# A minibinder for a Streptomyces 4'-phosphopantetheinyl transferase

A tryptophan, set on a strand among mostly smaller nonpolar residues, is the landmark of this site. The target is a Streptomyces protein of the 4'-phosphopantetheinyl transferase superfamily, possibly a single domain of it, and the binder is an 81-residue miniprotein. Every structure here is computed, and each mutation's effect is inferred from a model's assessment of the interface, not measured.

Target sequence: MGIDIEADDGGDEPDPALVERACGPGERAELRDAPDPRRTFLRQWVRKESLVKVGAASLDEPGRTDVPVRGGSPARRCGWWLTDWWAPGAVACVAAREQVPPRTVSVGAHGPFR

Starting binder: GYRAVIDFEKRELTIYRPDGTVKETVPLDELNEEVLKNLFKALPSGVPIYVIAPDGSKLDKEDLKIIKAILEVPFEEAESQ

Modelled complex:
């Protein structure tokens, strides 16, 4: 299995040139419609990276691996099951051969007891 | 249900029982692959993992490594290298 995690710190939206090189057609359409394109791109990116780590994708031509996040998780992409995860300041994805239950839920800075 | 909480303010991983009492607390700097495997092998599958981050600011690179290590344990129960 493979996992990727990235900081989600409120950085800039991806510039159009990066989107053109890094995203496939479904990803680009999703970004155009997204209320939060920055976070949507980051979620797409961690999915793509998790697939790279299991050998199902390559970053040589990242736009050939089209992994929109619409429809949620778990999702089946490129022959793998993807499970999305997020926390304050972080997003992640896990790629596995079998569908597995989600193990994570994130909460804000005030903790899970509210 | 059981809950796991990664507290980056206190720098502790805490496991809570369904009734809200603490089952176990481990400092983040004492975590390693073996400690994590033992912690999560004793738990039901699907235990939610929560994060407490100071002031909601971004996690640093070392914090992301800790989260990644914790997430990897349930998915590495097959033979790993």
């Amino acid at each position: 299995m493979g996992i990727d995690i990235e900081a989600d710190d409120g950085g800039d939206e991806p510039d159009p040139a990066l989107v053109e090189r890094a995203c496939g057609p479904g990803e680009r359409a999703e970004l155009r419609d997204a209320p939060d394109p920055r976070r949507t791109f980051l979620r797409q990116w961690v999915r793509k990276e998790s697939l790279v780590k299991v050998g199902a994708a390559s970053l040589d031509e990242p736009g050939r691996t089209d992994v929109p996040v619409r429809g949620g998780s778990p999702a089946r992409r490129c022959g793998w099951w993807l499970t999305d995860w997020w926390a304050p300041g972080a997003v992640a994805c896990v790629a596995a051969r079998e569908q597995v239950p989600p193990r994570t839920v994130s909460v804000g800075a005030h903790g899970p007891f509210r | 249900g059981y809950r796991a909480v990664i507290d980056f303010e206190k720098r502790e991983l805490t496991i809570y029982r369904p009734d809200g009492t603490v089952k176990e607390t481990v400092p983040l700097d004492e975590l390693n692959e073996e400690v994590l495997k033992n912690l999560f092998k004793a738990l039901p599958s699907g235990v939610p993992i929560y994060v407490i981050a100071p002031d909601g600011s971004k996690l640093d690179k070392e914090d992301l490594k800790i989260i990644k290590a914790i997430l990897e344990v349930p998915f590495e129960e097959a033979e790993s290298q």

Each round mutates the parent, meaning the best design so far. The first parent is the starting binder, which the model cannot place reliably on the target.

## Helix 2 and the loop before it

Round 1 makes L71F and F75N in the binder's helix 2, where neither original residue has contacts that can be trusted. The predicted effect of the pair is weaker binding. The variant has no reliable placement either, so contacts cannot explain the drop. The parent stays.

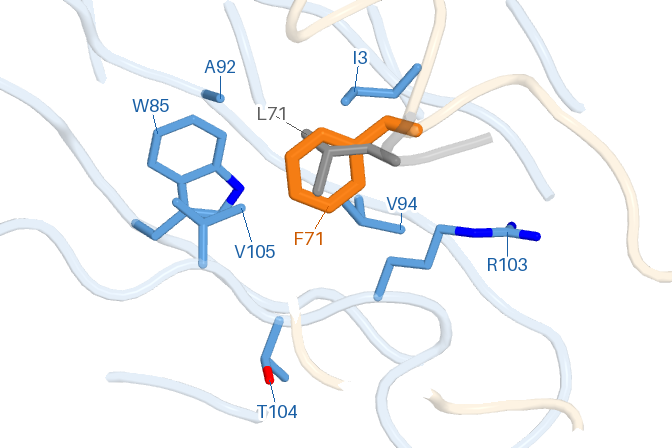
L71F with target I3, W85, A92 and V94; in close-ups the old side chain is gray, the new one orange and the target's residues blue. Throughout, dashed lines are the polar contacts of just the one model drawn; the text follows the consensus of the predictions, so the two can differ.

Round 2 tries I67E in the same helix, again with no dependable contacts to start from. Versus the parent, it is predicted to bind worse and is dropped. Its position on the target remains uncertain. The mutation puts a charge in place of a nonpolar side chain, but no contact shows whether that is the cause.

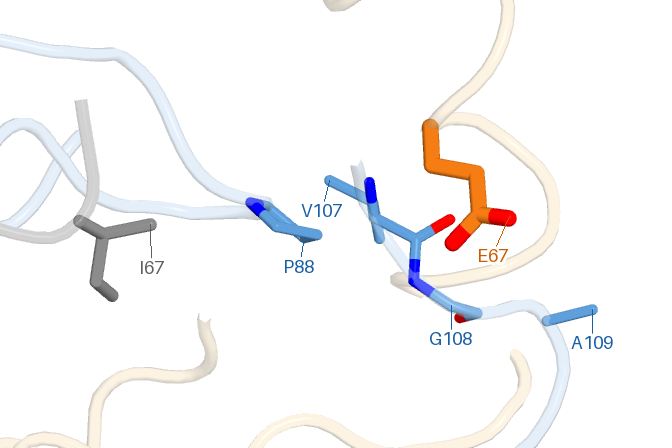
I67E with target P88, V107, G108 and A109, the old binder laid onto the new pose.

Round 3 pairs S57L, in a loop, with P74V, in helix 2; neither old residue has known partners. The binder bearing both is predicted to engage the target more tightly and becomes the parent. It now has a defined placement, although neither new side chain touches the target consistently. Proline disrupts helical hydrogen bonding, so its removal may steady helix 2, but S57L could also contribute.

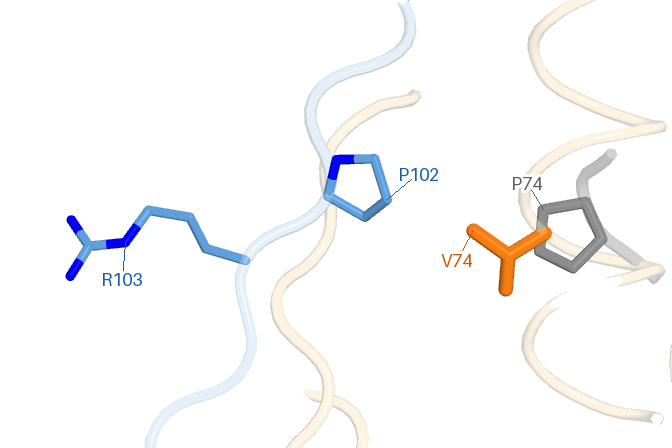
P74V with target P102 and R103.

## Strand 4 and the surface around target W85

Round 4 makes V51M in strand 4, where the valine rests against target W85, A87 and P88. The mutation weakens predicted affinity and is not kept. Methionine holds on to W85 and forms a backbone hydrogen bond with target G108, but loses A87 and P88. A compact, branched side chain probably suits this spot better than a long, flexible one.

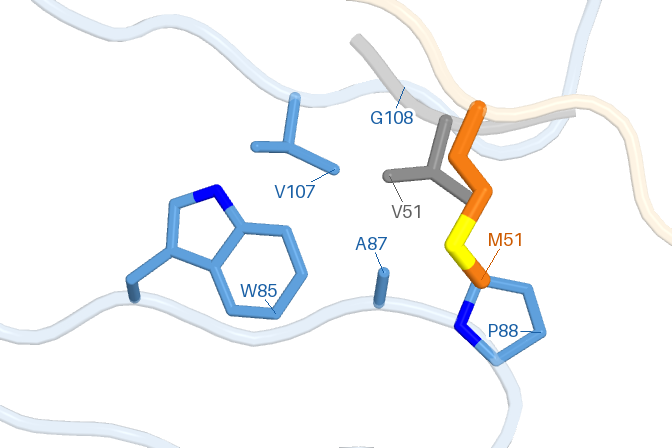
V51M with target W85, A87, P88, V107 and G108.

Round 5 combines K68I and F75L. Binder K68 lies against target I3 and I5, close to the like charge of target K53, while F75 contacts target M1, T83, V94 and V100. This variant is expected to bind far less tightly than the parent, which stays. The model can no longer place it, so removing the potential repulsion is no help in this combination. Losing the aromatic ring may be costly, but neither mutation is tested alone.

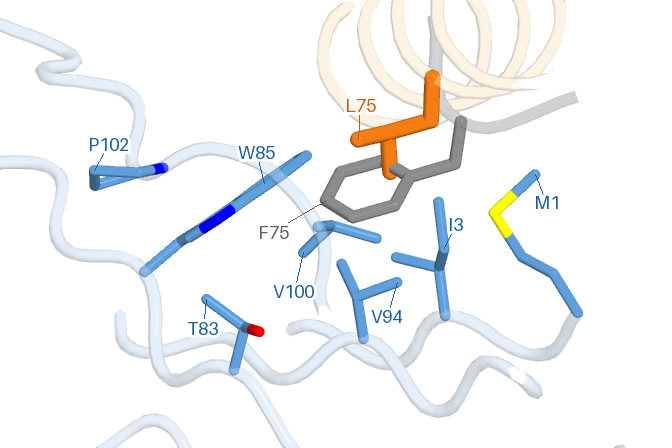
F75L with target M1, T83, W85, V94 and V100.

Round 6 makes P48I in strand 4 and L59Y in the following loop. The proline only grazes target R103, and the leucine touches target G89. The predicted effect is stronger binding, and both mutations are carried forward. I48 meets target S106, while Y59 lies along target P88, G89 and A90 and hydrogen bonds to the P88 backbone. Elsewhere, binder A78 gains target T104 and binder L71 loses target I3. Tyrosine plausibly suits a loop with exposed backbone, and isoleucine suits a strand better than proline, so either may help.

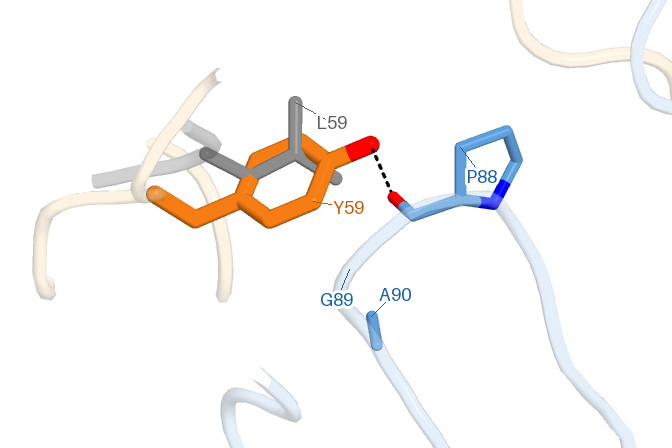
L59Y with target P88, G89 and A90.

Round 7 tries D19E and L64V. D19 is a loop residue with no regular partner, whereas L64, in helix 2, sits against target I5 and A7. Versus the parent, the pair is predicted to bind far worse and is discarded. No reliable placement survives. Valine is shorter than leucine and less favorable in a helix, which makes L64V the likelier cause, though it is not isolated.

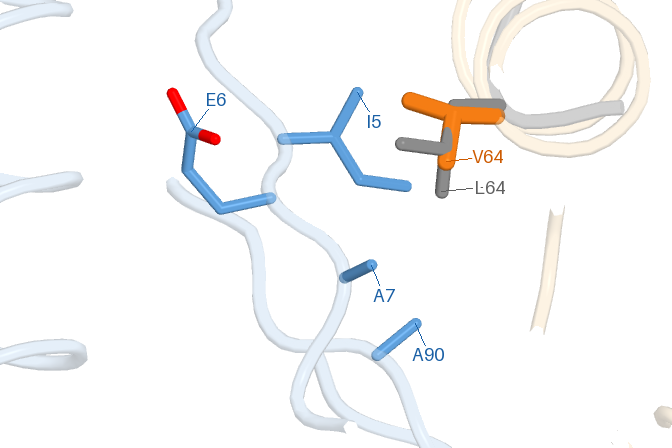
L64V with target I5, E6, A7 and A90.

## The C-terminal end of helix 2 and nearby positions

Round 8 brings together G46E, V47Y, F75T and E79Y. Binder G46 and V47 brush the target loop around R103 and T104, F75 contacts target M1, T83, V94, V100 and V105, and E79 skims target A96, R97 and E98. The binder bearing these mutations is predicted to engage the target less tightly, so the parent stays.

E46 makes no lasting contact, Y47 only brushes R103, and T75 keeps just M1. Y79 lies against target A96, E98 and P101 and hydrogen bonds to the E98 backbone. Other contacts shift too, including a new hydrogen bond from binder S45 to target R103. The packing lost at position 75 may outweigh these gains.

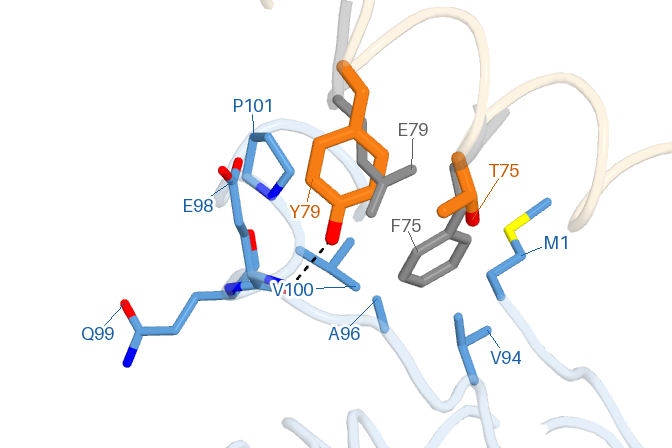
F75T and E79Y with target M1, V94, A96, E98, V100 and P101.

Round 9 makes V47H, I52L, F75R and A78M. In the parent, V47 grazes target R103 to V105, I52 touches target G111, F75 occupies its largely nonpolar patch, and A78 meets target T104. The set greatly weakens predicted affinity and is dropped. The model loses confidence in the placement. A charged arginine is probably a poor match for that patch, although the other mutations may share the blame.

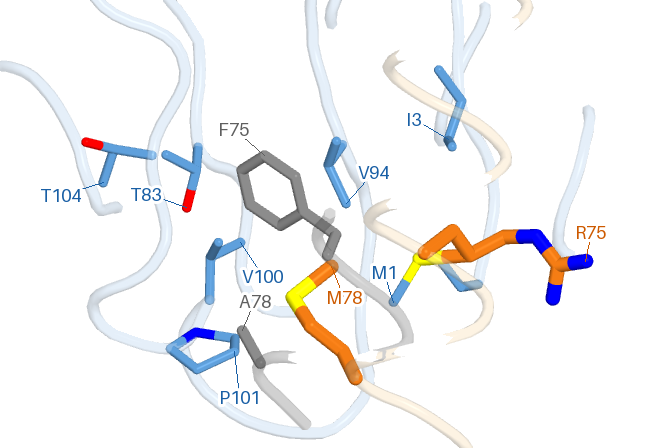
F75R and A78M with target M1, T83, V94, V100 and T104.

Round 10 pairs K58D with F75L. Loop residue K58 makes glancing contact with target D9, and F75 still reaches from target M1 to V105. This variant is expected to bind far less tightly, and the parent is unchanged. Again there is no dependable placement. An aspartate could repel D9, but F75L is common to this round and round 5, which casts suspicion on the leucine.

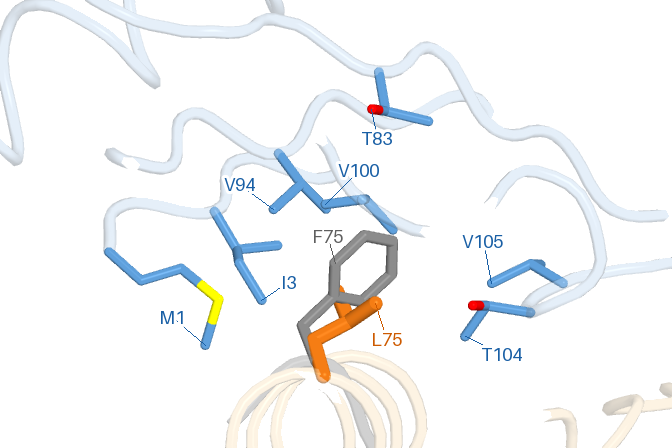
F75L with target M1, T83, V94, V100 and V105.

Round 11 tries D19Q and I52T. D19 has no regular partner, and I52 rests on target G111. The predicted effect is binding that is neither stronger nor weaker, so the parent stays. Neither new residue holds a contact, and binder Y59 loses its packing against target P88. The G111 contact seems to matter little. Tolerance of glutamine at 19 also adds modestly to the case against L64V in round 7.

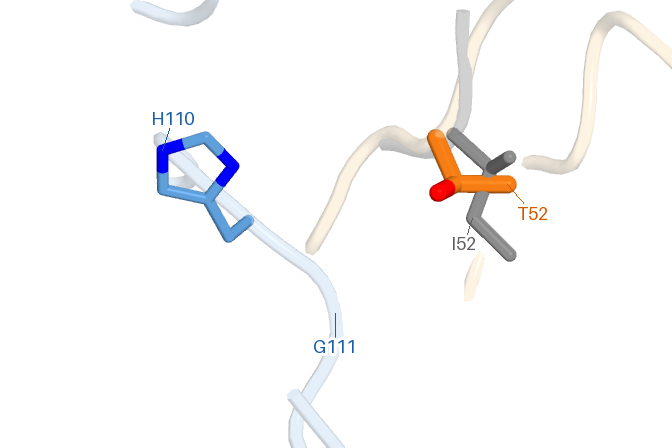
I52T with target H110 and G111.

Round 12 makes E79L alone, replacing the glutamate that skims target A96, R97 and E98. Versus the parent, it is predicted to bind better and is carried forward. Leucine settles against target A96, E98 and V100, and binder I49 gains target V105. The benefit probably comes from added nonpolar packing and the removal of a negative charge near E98. Tyrosine also made closer contact here in round 8, where other mutations may have masked a gain.

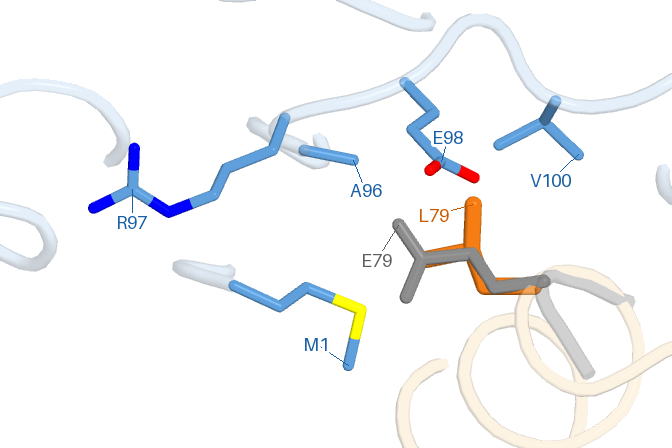
E79L with target A96, R97, E98 and V100.

## The binder's strands and the face of helix 2

Round 13 combines V51Q and K68M. V51 contacts target W85 and A87, and K68 lies on target I3 and I5, near K53. The binder bearing both is predicted to engage the target less tightly and is not kept. The new side chains retain the same packing partners, but binder I48, I49 and Y59 lose packing against target S106, V105 and P88, respectively. Like methionine, glutamine may be too long at 51 and unsettle the strand. The share due to K68M is unknown.

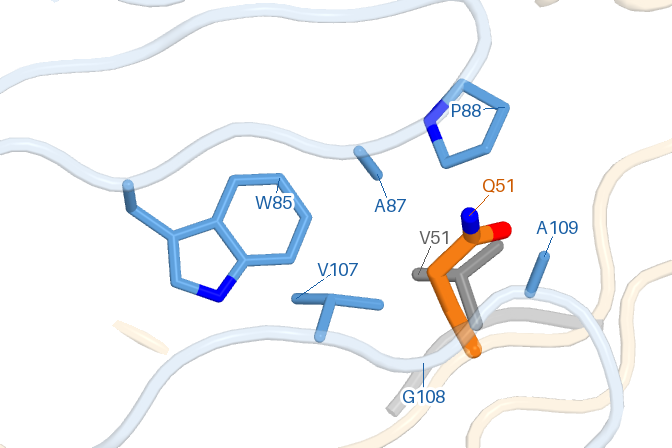
V51Q with target W85, A87, P88 and V107.

Round 14 makes I49V and F75I. I49, in strand 4, contacts target W85 and V105, while F75 covers target M1, T83, V94, V100 and V105. The pair weakens predicted affinity, so the parent stays. V49 only grazes target W85, T104 and S106, and I75 loses T83 and V105. Binder L79 also loses target V100, although A78 gains target P101. Both side chains shrink, which probably loosens the packing.

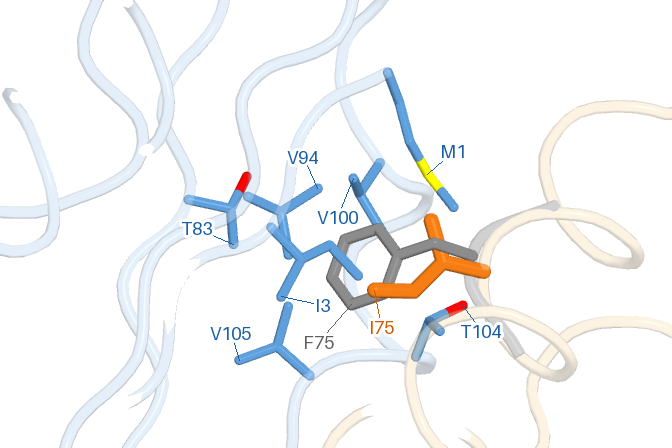
F75I with target M1, T83, V94, V100 and V105.

Round 15 makes R3I, A42G, I49L and D60S. Binder R3, in strand 1, touches target F113, and I49 contacts target W85 and V105; loop residues A42 and D60 have no regular partners. This variant is expected to bind more tightly and becomes the parent. Binder I3 now rests on target P112. L49 keeps W85 and forms a backbone hydrogen bond with V105, while G42 and S60 have no lasting contacts. A better fit along the target's C-terminal stretch is plausible, but no single mutation can be credited.

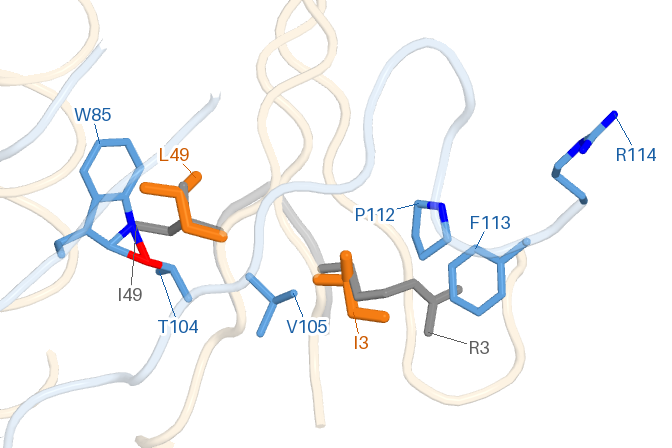
I49L and R3I with target W85, V105, P112 and F113.

Round 16 tests F75K alone, where the ring now contacts target M1, T83 and V94. The predicted effect is much weaker binding, and the mutation is dropped. The model cannot place the variant reliably. Lysine presumably cannot replace a broad aromatic surface in this mostly nonpolar patch, which fits the poorer predictions for every other variant lacking F75.

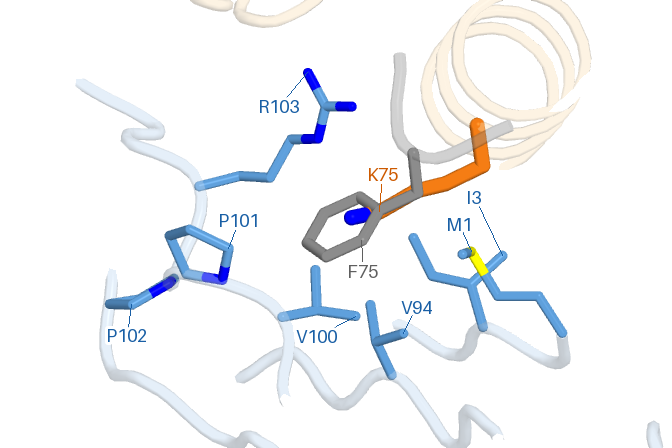
F75K with target M1, I3, V94 and V100.

Round 17 pairs L64I with E76W. L64 sits against target I5 and A7, and E76 against target M1. Versus the parent, the pair is predicted to bind worse and is not kept. I64 retains both partners, whereas W76 only brushes M1. The bulky ring may fit poorly, or isoleucine, branched near the backbone like the valine of round 7, may suit the helix less well.

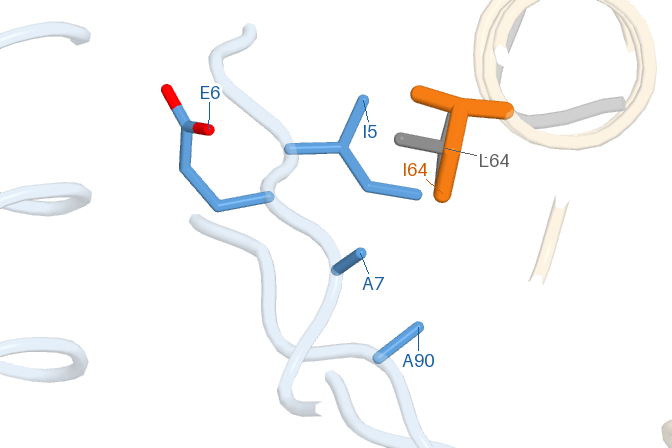
L64I with target I5, E6, A7 and A90.

## The assembled interface

The best design comes from round 15 and carries R3I, A42G, P48I, I49L, S57L, L59Y, D60S, P74V and E79L. It has a confidently modelled interface and is predicted to bind far better than the starting binder.

Final binder: GYIAVIDFEKRELTIYRPDGTVKETVPLDELNEEVLKNLFKGLPSGVILYVIAPDGLKYSKEDLKIIKAILEVVFEEALSQ

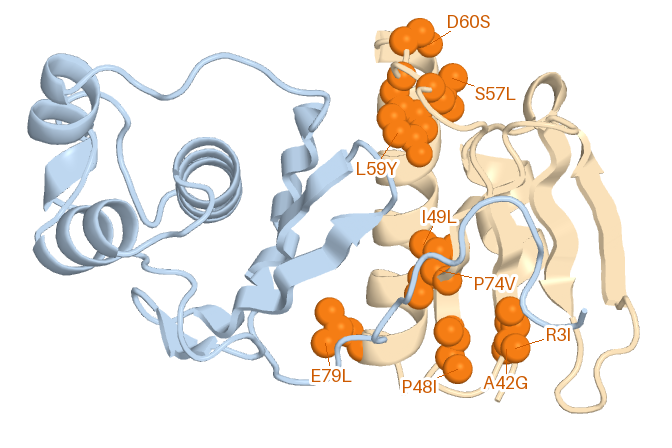
The whole final complex, with the target pale blue, the binder pale orange and side chains that differ from the start as orange spheres.

## What the target wants

The predictions favor a largely nonpolar face built from helix 2 and strand 4. Binder L49, V51, I67 and L71 surround target W85, with compact valine preferred at 51. Along the helix, they favor leucine at 64 against target I5 and A7, phenylalanine at 75 against target M1, T83 and V94, and leucine at 79 against target A96, E98 and V100. Binder K68 lies across target I3 and I5, and neither variant replacing it is predicted to improve binding, despite the nearby target K53.

At the edges, the favored design uses tyrosine at 59 to cover target P88 to A90 and hydrogen bond to the backbone. Binder L49 pairs with the backbone of target V105, while binder I3, V5, Y16, Y50 and I52 meet the target's tail between V107 and F113.

The clearest thing to avoid is replacing F75, especially with a charged residue. The predictions also disfavor longer side chains at 51 and glutamate at 67. With less certainty, because these changes come only in combinations, they argue against valine or isoleucine at 64, valine at 49, tryptophan at 76 and restoring proline at 48 or 74.